User: The target is RNA pyrophosphohydrolase from Pseudomonadota.

Target sequence: MNDKSYRKNVGLIVLNQENQLLVCRRKGQQTWQFPQGGIDTGESPRAAAHRELFEEVGIKQKDVKIIQKSSHWYHYDLPTKYQKRSESMKQFKGQTQKWFLFKALAELEINLLNEIEQEFVDHKWVSFWYPLSHIVPFKKDVYAKVLNEFLPTYIAIAND

Starting minibinder sequence: SFEKEIEEMEKEVKNFSEEDMNFILKTLKFILALAKETGDEKLVKVFERMIKIVKKFMKEREQ

Backbone model:
Amino acid sequence: MNDKSYRKNVGLIVLNQENQLLVCRRKGQQTWQFPQGGIDTGESPRAAAHRELFEEVGIKQKDVKIIQKSSHWYHYDLPTKYQKRSESMKQFKGQTQKWFLFKALAELEINLLNEIEQEFVDHKWVSFWYPLSHIVPFKKDVYAKVLNEFLPTYIAIAND
Amino acid sequence: SFEKEIEEMEKEVKNFSEEDMNFILKTLKFILALAKETGDEKLVKVFERMIKIVKKFMKEREQ
Repeated sequence: MNDKSYRKNVGLIVLNQENQLLVCRRKGQQTWQFPQGGIDTGESPRAAAHRELFEEVGIKQKDVKIIQKSSHWYHYDLPTKYQKRSESMKQFKGQTQKWFLFKALAELEINLLNEIEQEFVDHKWVSFWYPLSHIVPFKKDVYAKVLNEFLPTYIAIAND
Repeated sequence: SFEKEIEEMEKEVKNFSEEDMNFILKTLKFILALAKETGDEKLVKVFERMIKIVKKFMKEREQ
């Protein structure tokens, strides 16, 4: 078994105290995206989610709680131009992701310079409705499905 | 509040492409059906209003 078609990954949706969502932008891109990262060998999706959250945007585990995790793994194919960006990505036709919805327990301080490799160059807090029309097209289907799954929980929290 | 949430939704959705409006409308209808199945009257009302708003924008786009 295992055709190594998709790289295992976590996607991270973070609500601040005002119930706005964190989106980030990579250098040279006009589109926004949620933080995400690969799951290491032997690492649970939950552990990967907290590790990536700290590495990419500087959010500490103690400052958030997980309020929902996706019931499915969502996958997307990578366009050929993105597959050629690194040797590790050449092995995969895309990514498969488990998604986590976090709620801030305190005011969050975003740090995009927390790792040697700076992945994101900008961030902002946006409404739940903003990301779908501002994401790169090949991720749009996954974003739609994930946001759809989390929408009832979001509505309950944001309006309580 | 639900009122504030509907305002935020309206703010972003009014500028959606036709494709994105169709997509969100399908999503809202699916969630409305689930809310009805569970008997969550509050969520039913919220999603009915959101659907109405999206349909309004779609109609305005048709002129």

Expert: All structures and effects on binding here are computational predictions, not measurements.

User: What does F2I/F23L/I24T do to the binder? F2 contacts the target's N159, including a backbone hydrogen bond, while F23 rests on its A144 and I24 on its W129.

Expert: This mutant is predicted to boost binding and becomes the running best. I2 keeps the N159 contact without the hydrogen bond, L23 reaches both A144 and N148, and T24 grazes W129 and N148. Smaller side chains may let the helices settle closer, though no single edit can be credited.

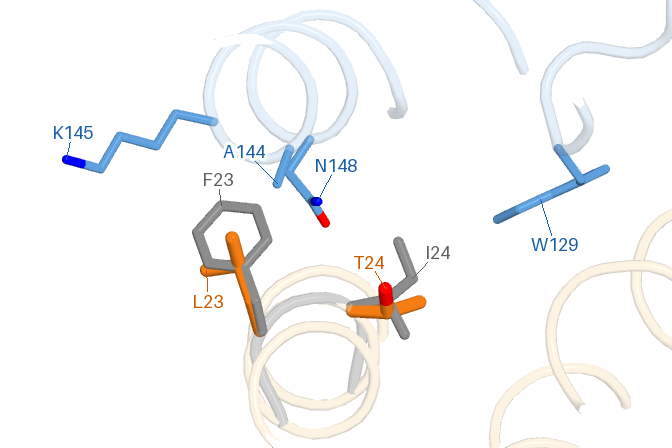
F23L/I24T overlaid near the target's W129, A144 and N148, with old side chains gray, new ones orange and target residues blue. Only one of the repeated predictions is pictured each time, with dashes for its possible hydrogen bonds; the description keeps to bonds found in a majority of the models.

User: And E12Q? E12 lies against the target's W129 and Y130 and hydrogen-bonds to its S133.

Expert: It is predicted to diminish binding. The binder shifts, and Q12 retains only W129. The carboxylate probably anchors helix 1 better than a neutral amide can.

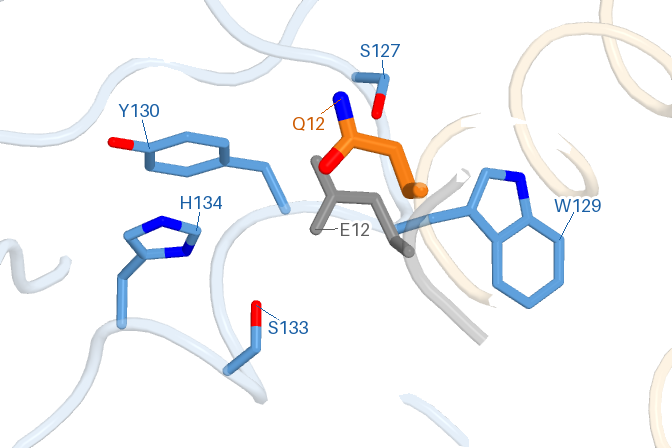
E12Q beside the target's W129, Y130 and S133.

User: What about I31L, where helix 2 meets the target's L151 and P152?

Expert: A boost in binding is predicted, so I31L is carried forward. L31 touches the same two residues, so contacts don't explain the gain. Leucine's greater preference for helices may help.

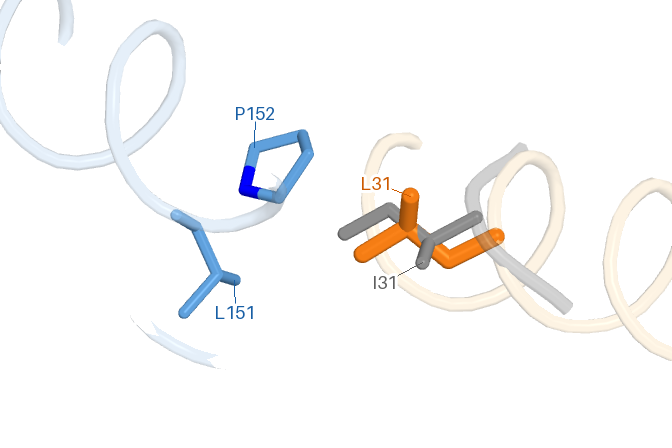
I31L against the target's L151 and P152.

User: How does N15G/K42R/K59E fare? N15 brushes the target's S133, and neither lysine has a lasting contact.

Expert: The combination is predicted to diminish binding and is dropped. R42 just reaches the target's N159, while G15 and E59 stay clear. These slight contact changes offer no explanation.

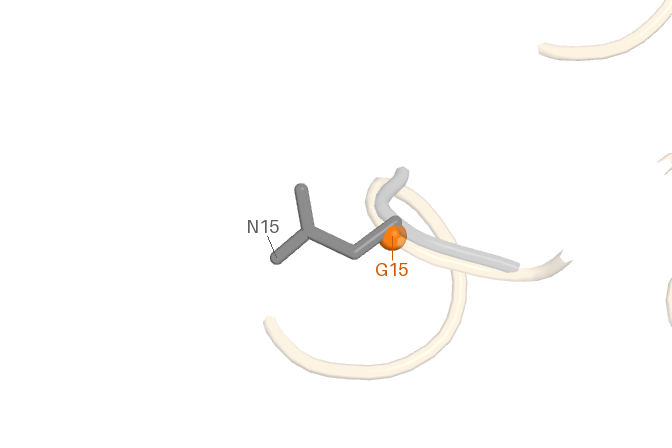
N15G in overlay, with no target residue close enough to draw.

User: Suppose the edits are N15G/K42R/F47L? F47, in helix 3, rests on the target's I155.

Expert: That set is predicted to boost binding, giving a new running best. L47 stays on I155, while G15 and R42 graze the target's S133 and N159. The binder's T27 and L28 gain contacts with P152 and L151, respectively. Leucine may fit this nonpolar patch better, but the previous mutant also carries K59E, so F47L isn't isolated.

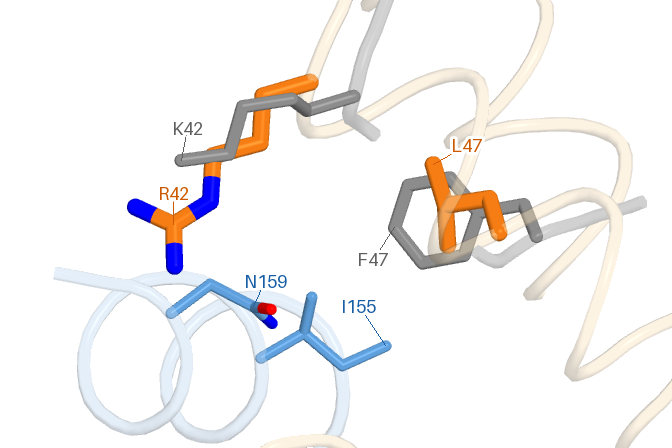
F47L/K42R near the target's I155 and N159.

User: What happens with M9V? M9 leans on the target's W129.

Expert: It is predicted to diminish binding sharply, and the binder has no reliable placement. Valine is probably too short to cover the tryptophan ring, and it suits helices poorly.

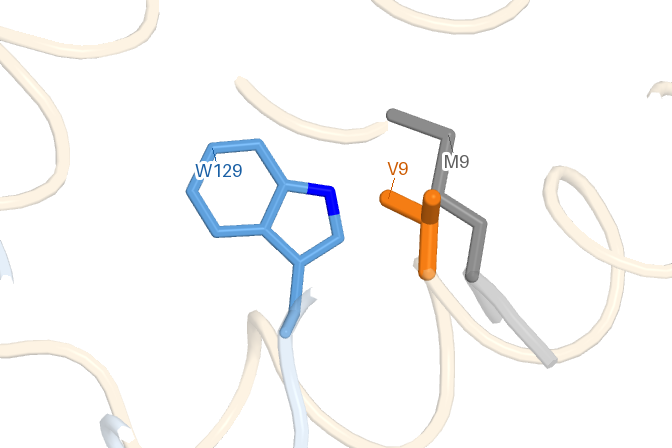
M9V beside the target's W129.

User: And E8T/D20V/L23S? On the target, E8 touches S127, D20 touches L132 and forms a salt bridge with K140, and L23 covers A144 and N148.

Expert: These edits are predicted to diminish binding greatly. T8 keeps S127, V20 touches L132 and A144 without the salt bridge, and S23 only skims N148. Losing leucine's nonpolar cover is a plausible cause, though the edits can't be separated.

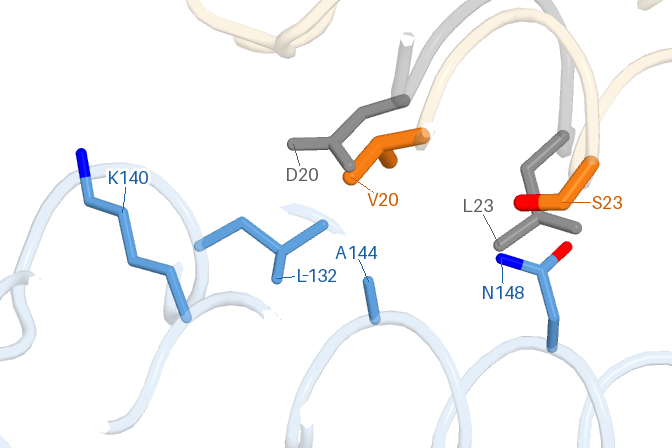
D20V/L23S among the target's L132, K140, A144 and N148.

User: What of T24E? T24 lightly contacts the target's W129, N148 and L151.

Expert: It is predicted to diminish binding steeply, leaving no dependable bound arrangement. A longer, charged side chain probably can't be accommodated in this largely nonpolar space.

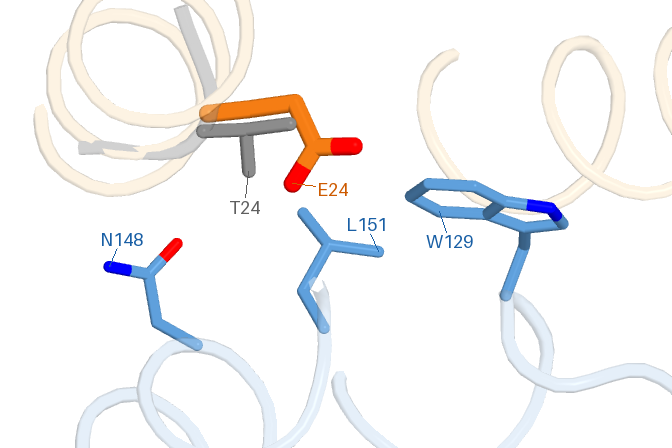
T24E, laid onto the earlier pose, near the target's W129, N148 and L151.

User: How about G15A/L23H/T24D? G15 grazes the target's S133, L23 covers its A144 and N148, and T24 sits as before.

Expert: This mutant is predicted to diminish binding severely, and its position on the target is uncertain. D24 puts an acid where glutamate fails alone, making it a likely contributor.

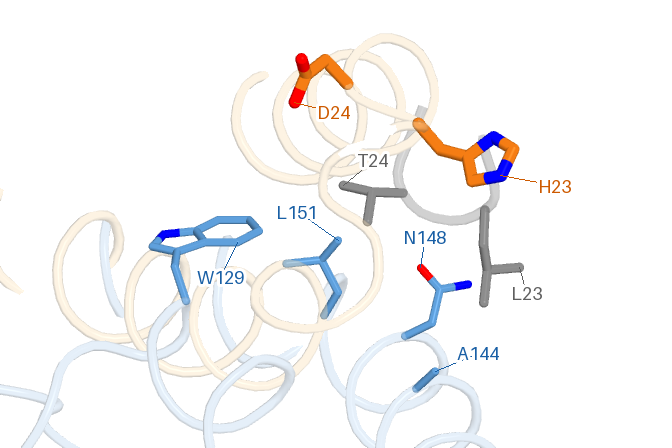
T24D/L23H, laid onto the earlier pose, near the target's W129, A144, N148 and L151.

User: What does E8Y/D20L/L47F do? On the target, E8 meets S127, D20 meets L132 and K140, and L47 meets I155.

Expert: It is predicted to diminish binding greatly. Y8 and F47 keep their partners, and L20 trades K140 for A144. The binder's T27 and L28 lose P152 and L151, suggesting that the added bulk pushes helix 2 away.

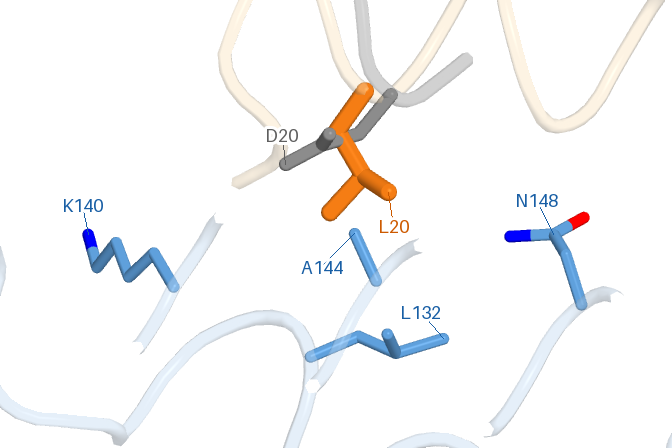
D20L near the target's L132, K140, A144 and N148.

User: And E12M/R42L/L47Y? E12 lies on the target's W129 and Y130, R42 brushes its N159, and L47 touches its I155.

Expert: Together they are predicted to diminish binding sharply, with no trustworthy complex. Removing the glutamate and putting a large ring at 47 could both contribute.

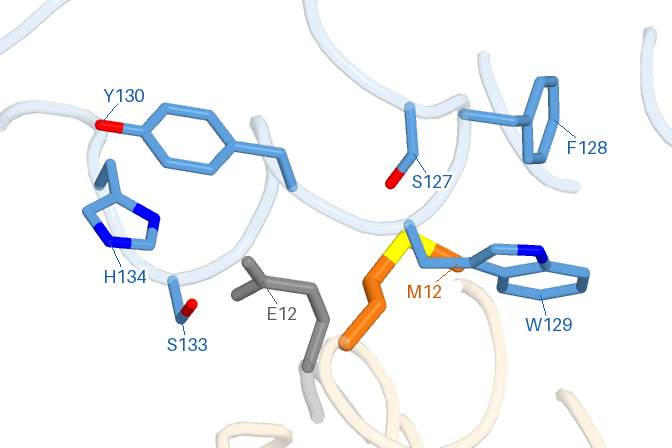
E12M, laid onto the earlier pose, near the target's W129, Y130 and S133.

User: What about D20A alone? D20 has the target's L132 contact and K140 salt bridge.

Expert: The edit is predicted to boost binding and joins the running best. A20 lightly touches L132, A144 and N148, and the binder's I2 gains the target's I155, A158 and N159. The salt bridge is therefore dispensable. Small size may be what helps, since valine and leucine here appear only in much poorer mutants.

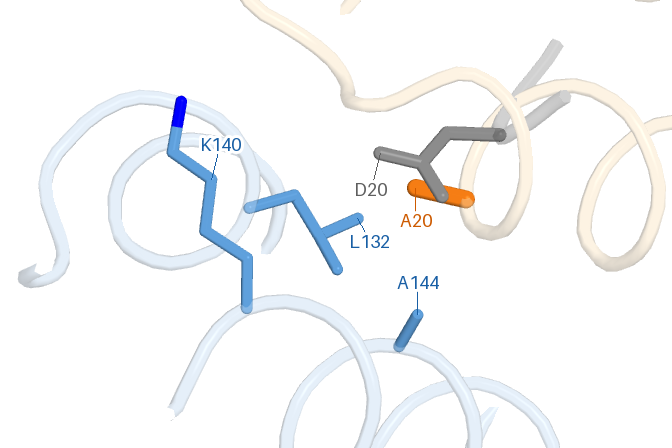
D20A near the target's L132, K140 and A144.

User: How does E8D/E12Y/L23K compare? E8 touches the target's S127. E12 lies on its W129 and Y130 and now hydrogen-bonds to S133 and H134, while L23 spans its A144, K145 and N148.

Expert: It is predicted to diminish binding. D8 and K23 keep their partners, and Y12 spreads over S127, W129, Y130 and H134 but makes neither hydrogen bond. That loss may matter, as may placing a positive charge beside K145.

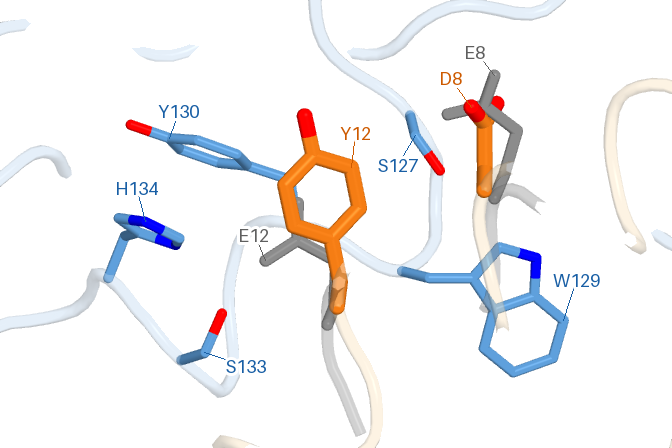
E12Y/E8D beside the target's S127, W129, Y130, S133 and H134.

User: And E7A/M9L/E19F? E7 makes no regular contact, M9 rests on the target's W129, and E19 touches its D141.

Expert: Predicted binding is about unchanged, so the running best stays. A7 remains off the interface, L9 holds W129, and F19 adds the target's A144 and K145. Leucine seems to provide the reach at 9 that valine lacks.

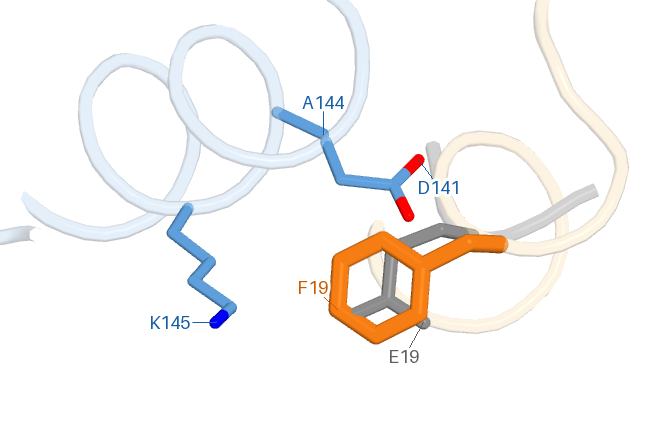
E19F near the target's D141, A144 and K145.

User: What happens with E8D/F16A/L43M? On the target, E8 touches S127, the loop residue F16 touches W129 and L132, and L43 touches I155 and N159.

Expert: This trio is predicted to diminish binding. D8 and M43 keep their contacts, A16 retains only L132, and the binder's I2 loses I155, A158 and N159. Looser packing may be responsible, but which edit matters is unclear.

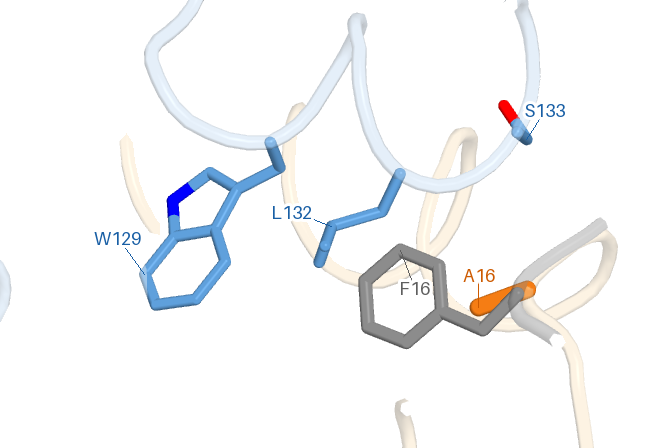
F16A near the target's W129, L132 and S133.

User: What does E19F do by itself, where E19 meets the target's D141?

Expert: It is predicted to leave binding much the same and isn't kept. F19 again reaches A144 and K145, but the binder's L23 loses A144 and T24 loses a backbone hydrogen bond to the target's N148. Gains and losses may cancel. The result also suggests that E7A/M9L is roughly neutral.

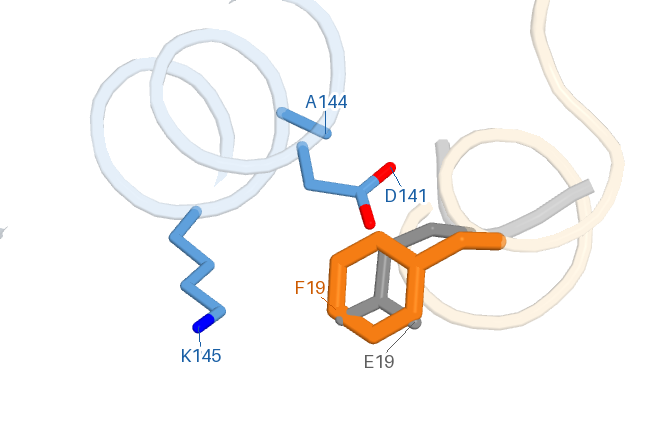
E19F alone against the target's D141, A144 and K145.

User: And S17A/E19Q/T24L? S17 touches the target's K140, E19 touches its D141, and T24 hydrogen-bonds to its N148.

Expert: They are predicted to diminish binding severely, with no credible docking. Leucine is bulkier than threonine and lacks its hydroxyl, so T24L is a reasonable suspect, though it isn't isolated.

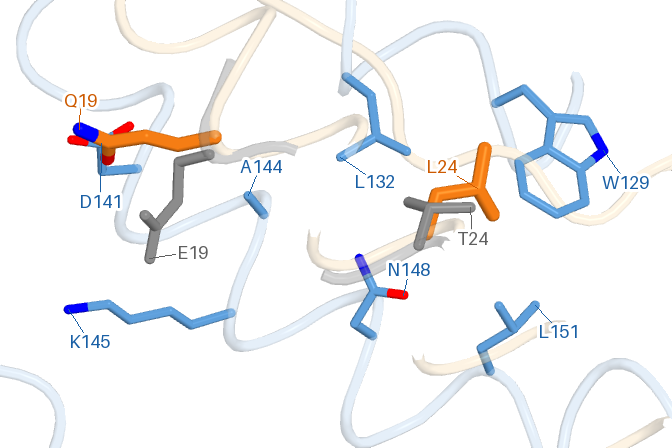
T24L/E19Q, laid onto the earlier pose, near the target's W129, D141 and N148.

User: How about E12K/F16H/L43F? On the target, E12 contacts W129, Y130, S133 and H134, F16 contacts W129 and L132, and L43 contacts I155 and N159.

Expert: This mutant is predicted to diminish binding greatly and can't be placed reliably. Lysine cannot accept hydrogen bonds as glutamate does, which may count alongside the added bulk at 43.

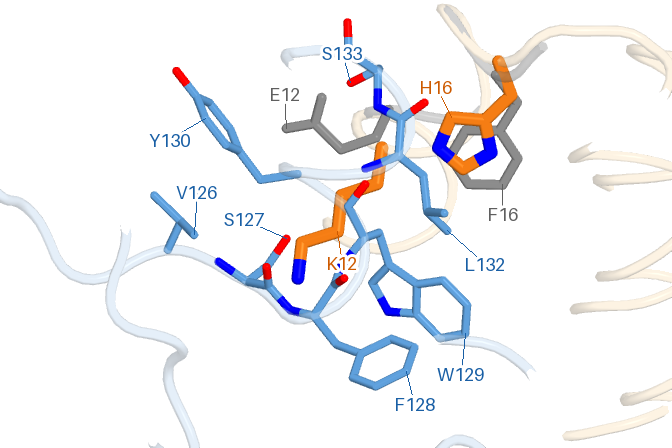
E12K/F16H, laid onto the earlier pose, near the target's W129, Y130, L132 and S133.

User: What about F16D, replacing the ring that lies on the target's W129 and L132?

Expert: Little change in binding is predicted, and the running best stands. D16 keeps only L132, while the binder's R42 gains a hydrogen bond to the target's N159 backbone. The ring appears dispensable, so its loss alone probably doesn't explain the poorer F16A and F16H mutants.

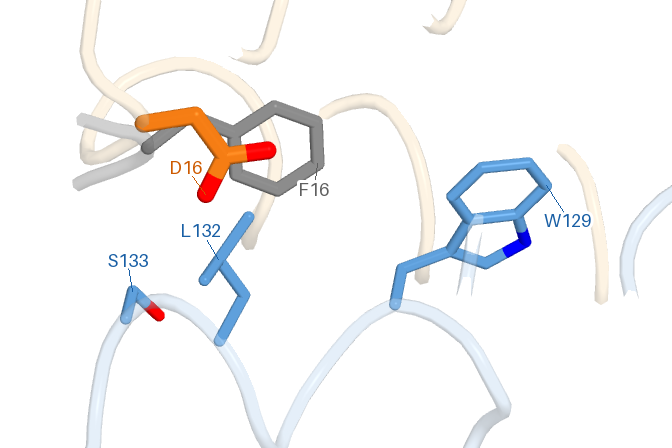
F16D near the target's W129, L132 and S133.

User: Which design is best overall?

Expert: The one carrying F2I/N15G/D20A/F23L/I24T/I31L/K42R/F47L. It has a confidently modelled interface and is predicted to bind far better than the start.

Final sequence: SIEKEIEEMEKEVKGFSEEAMNLTLKTLKFLLALAKETGDERLVKVLERMIKIVKKFMKEREQ

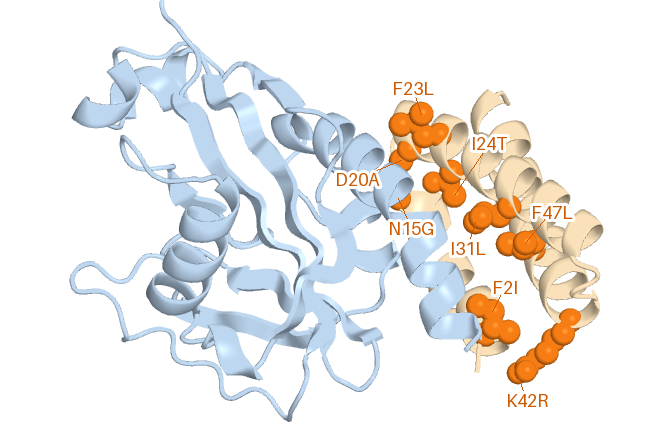
The final complex, with the target pale blue, the binder pale orange and side chains that differ from the start as orange spheres.

User: What does this target want from a binder?

Expert: Around the target's W129, the predictions favor methionine or leucine at binder position 9 and glutamate at 12, which also hydrogen-bonds to S133 and H134. The binder's E5 adds hydrogen bonds to W129 and Y154.

Along the target's helix from A144 to N159, they favor modest side chains: alanine at 20, leucine at 23, and threonines at 24 and 27 that hydrogen-bond to N148. The binder's I2, L31 and L43 cover the patch around I155. Leucine at 47 belongs to the best design, though its own contribution is unresolved. Positions 16 and 19 tolerate quite different chemistry.

The predictions argue against valine at 9, replacing the glutamate at 12, and an acid at 24. On weaker evidence from combined edits, they also disfavor bulk at 20 and 24, polar residues at 23, and aromatic rings at 43 and 47.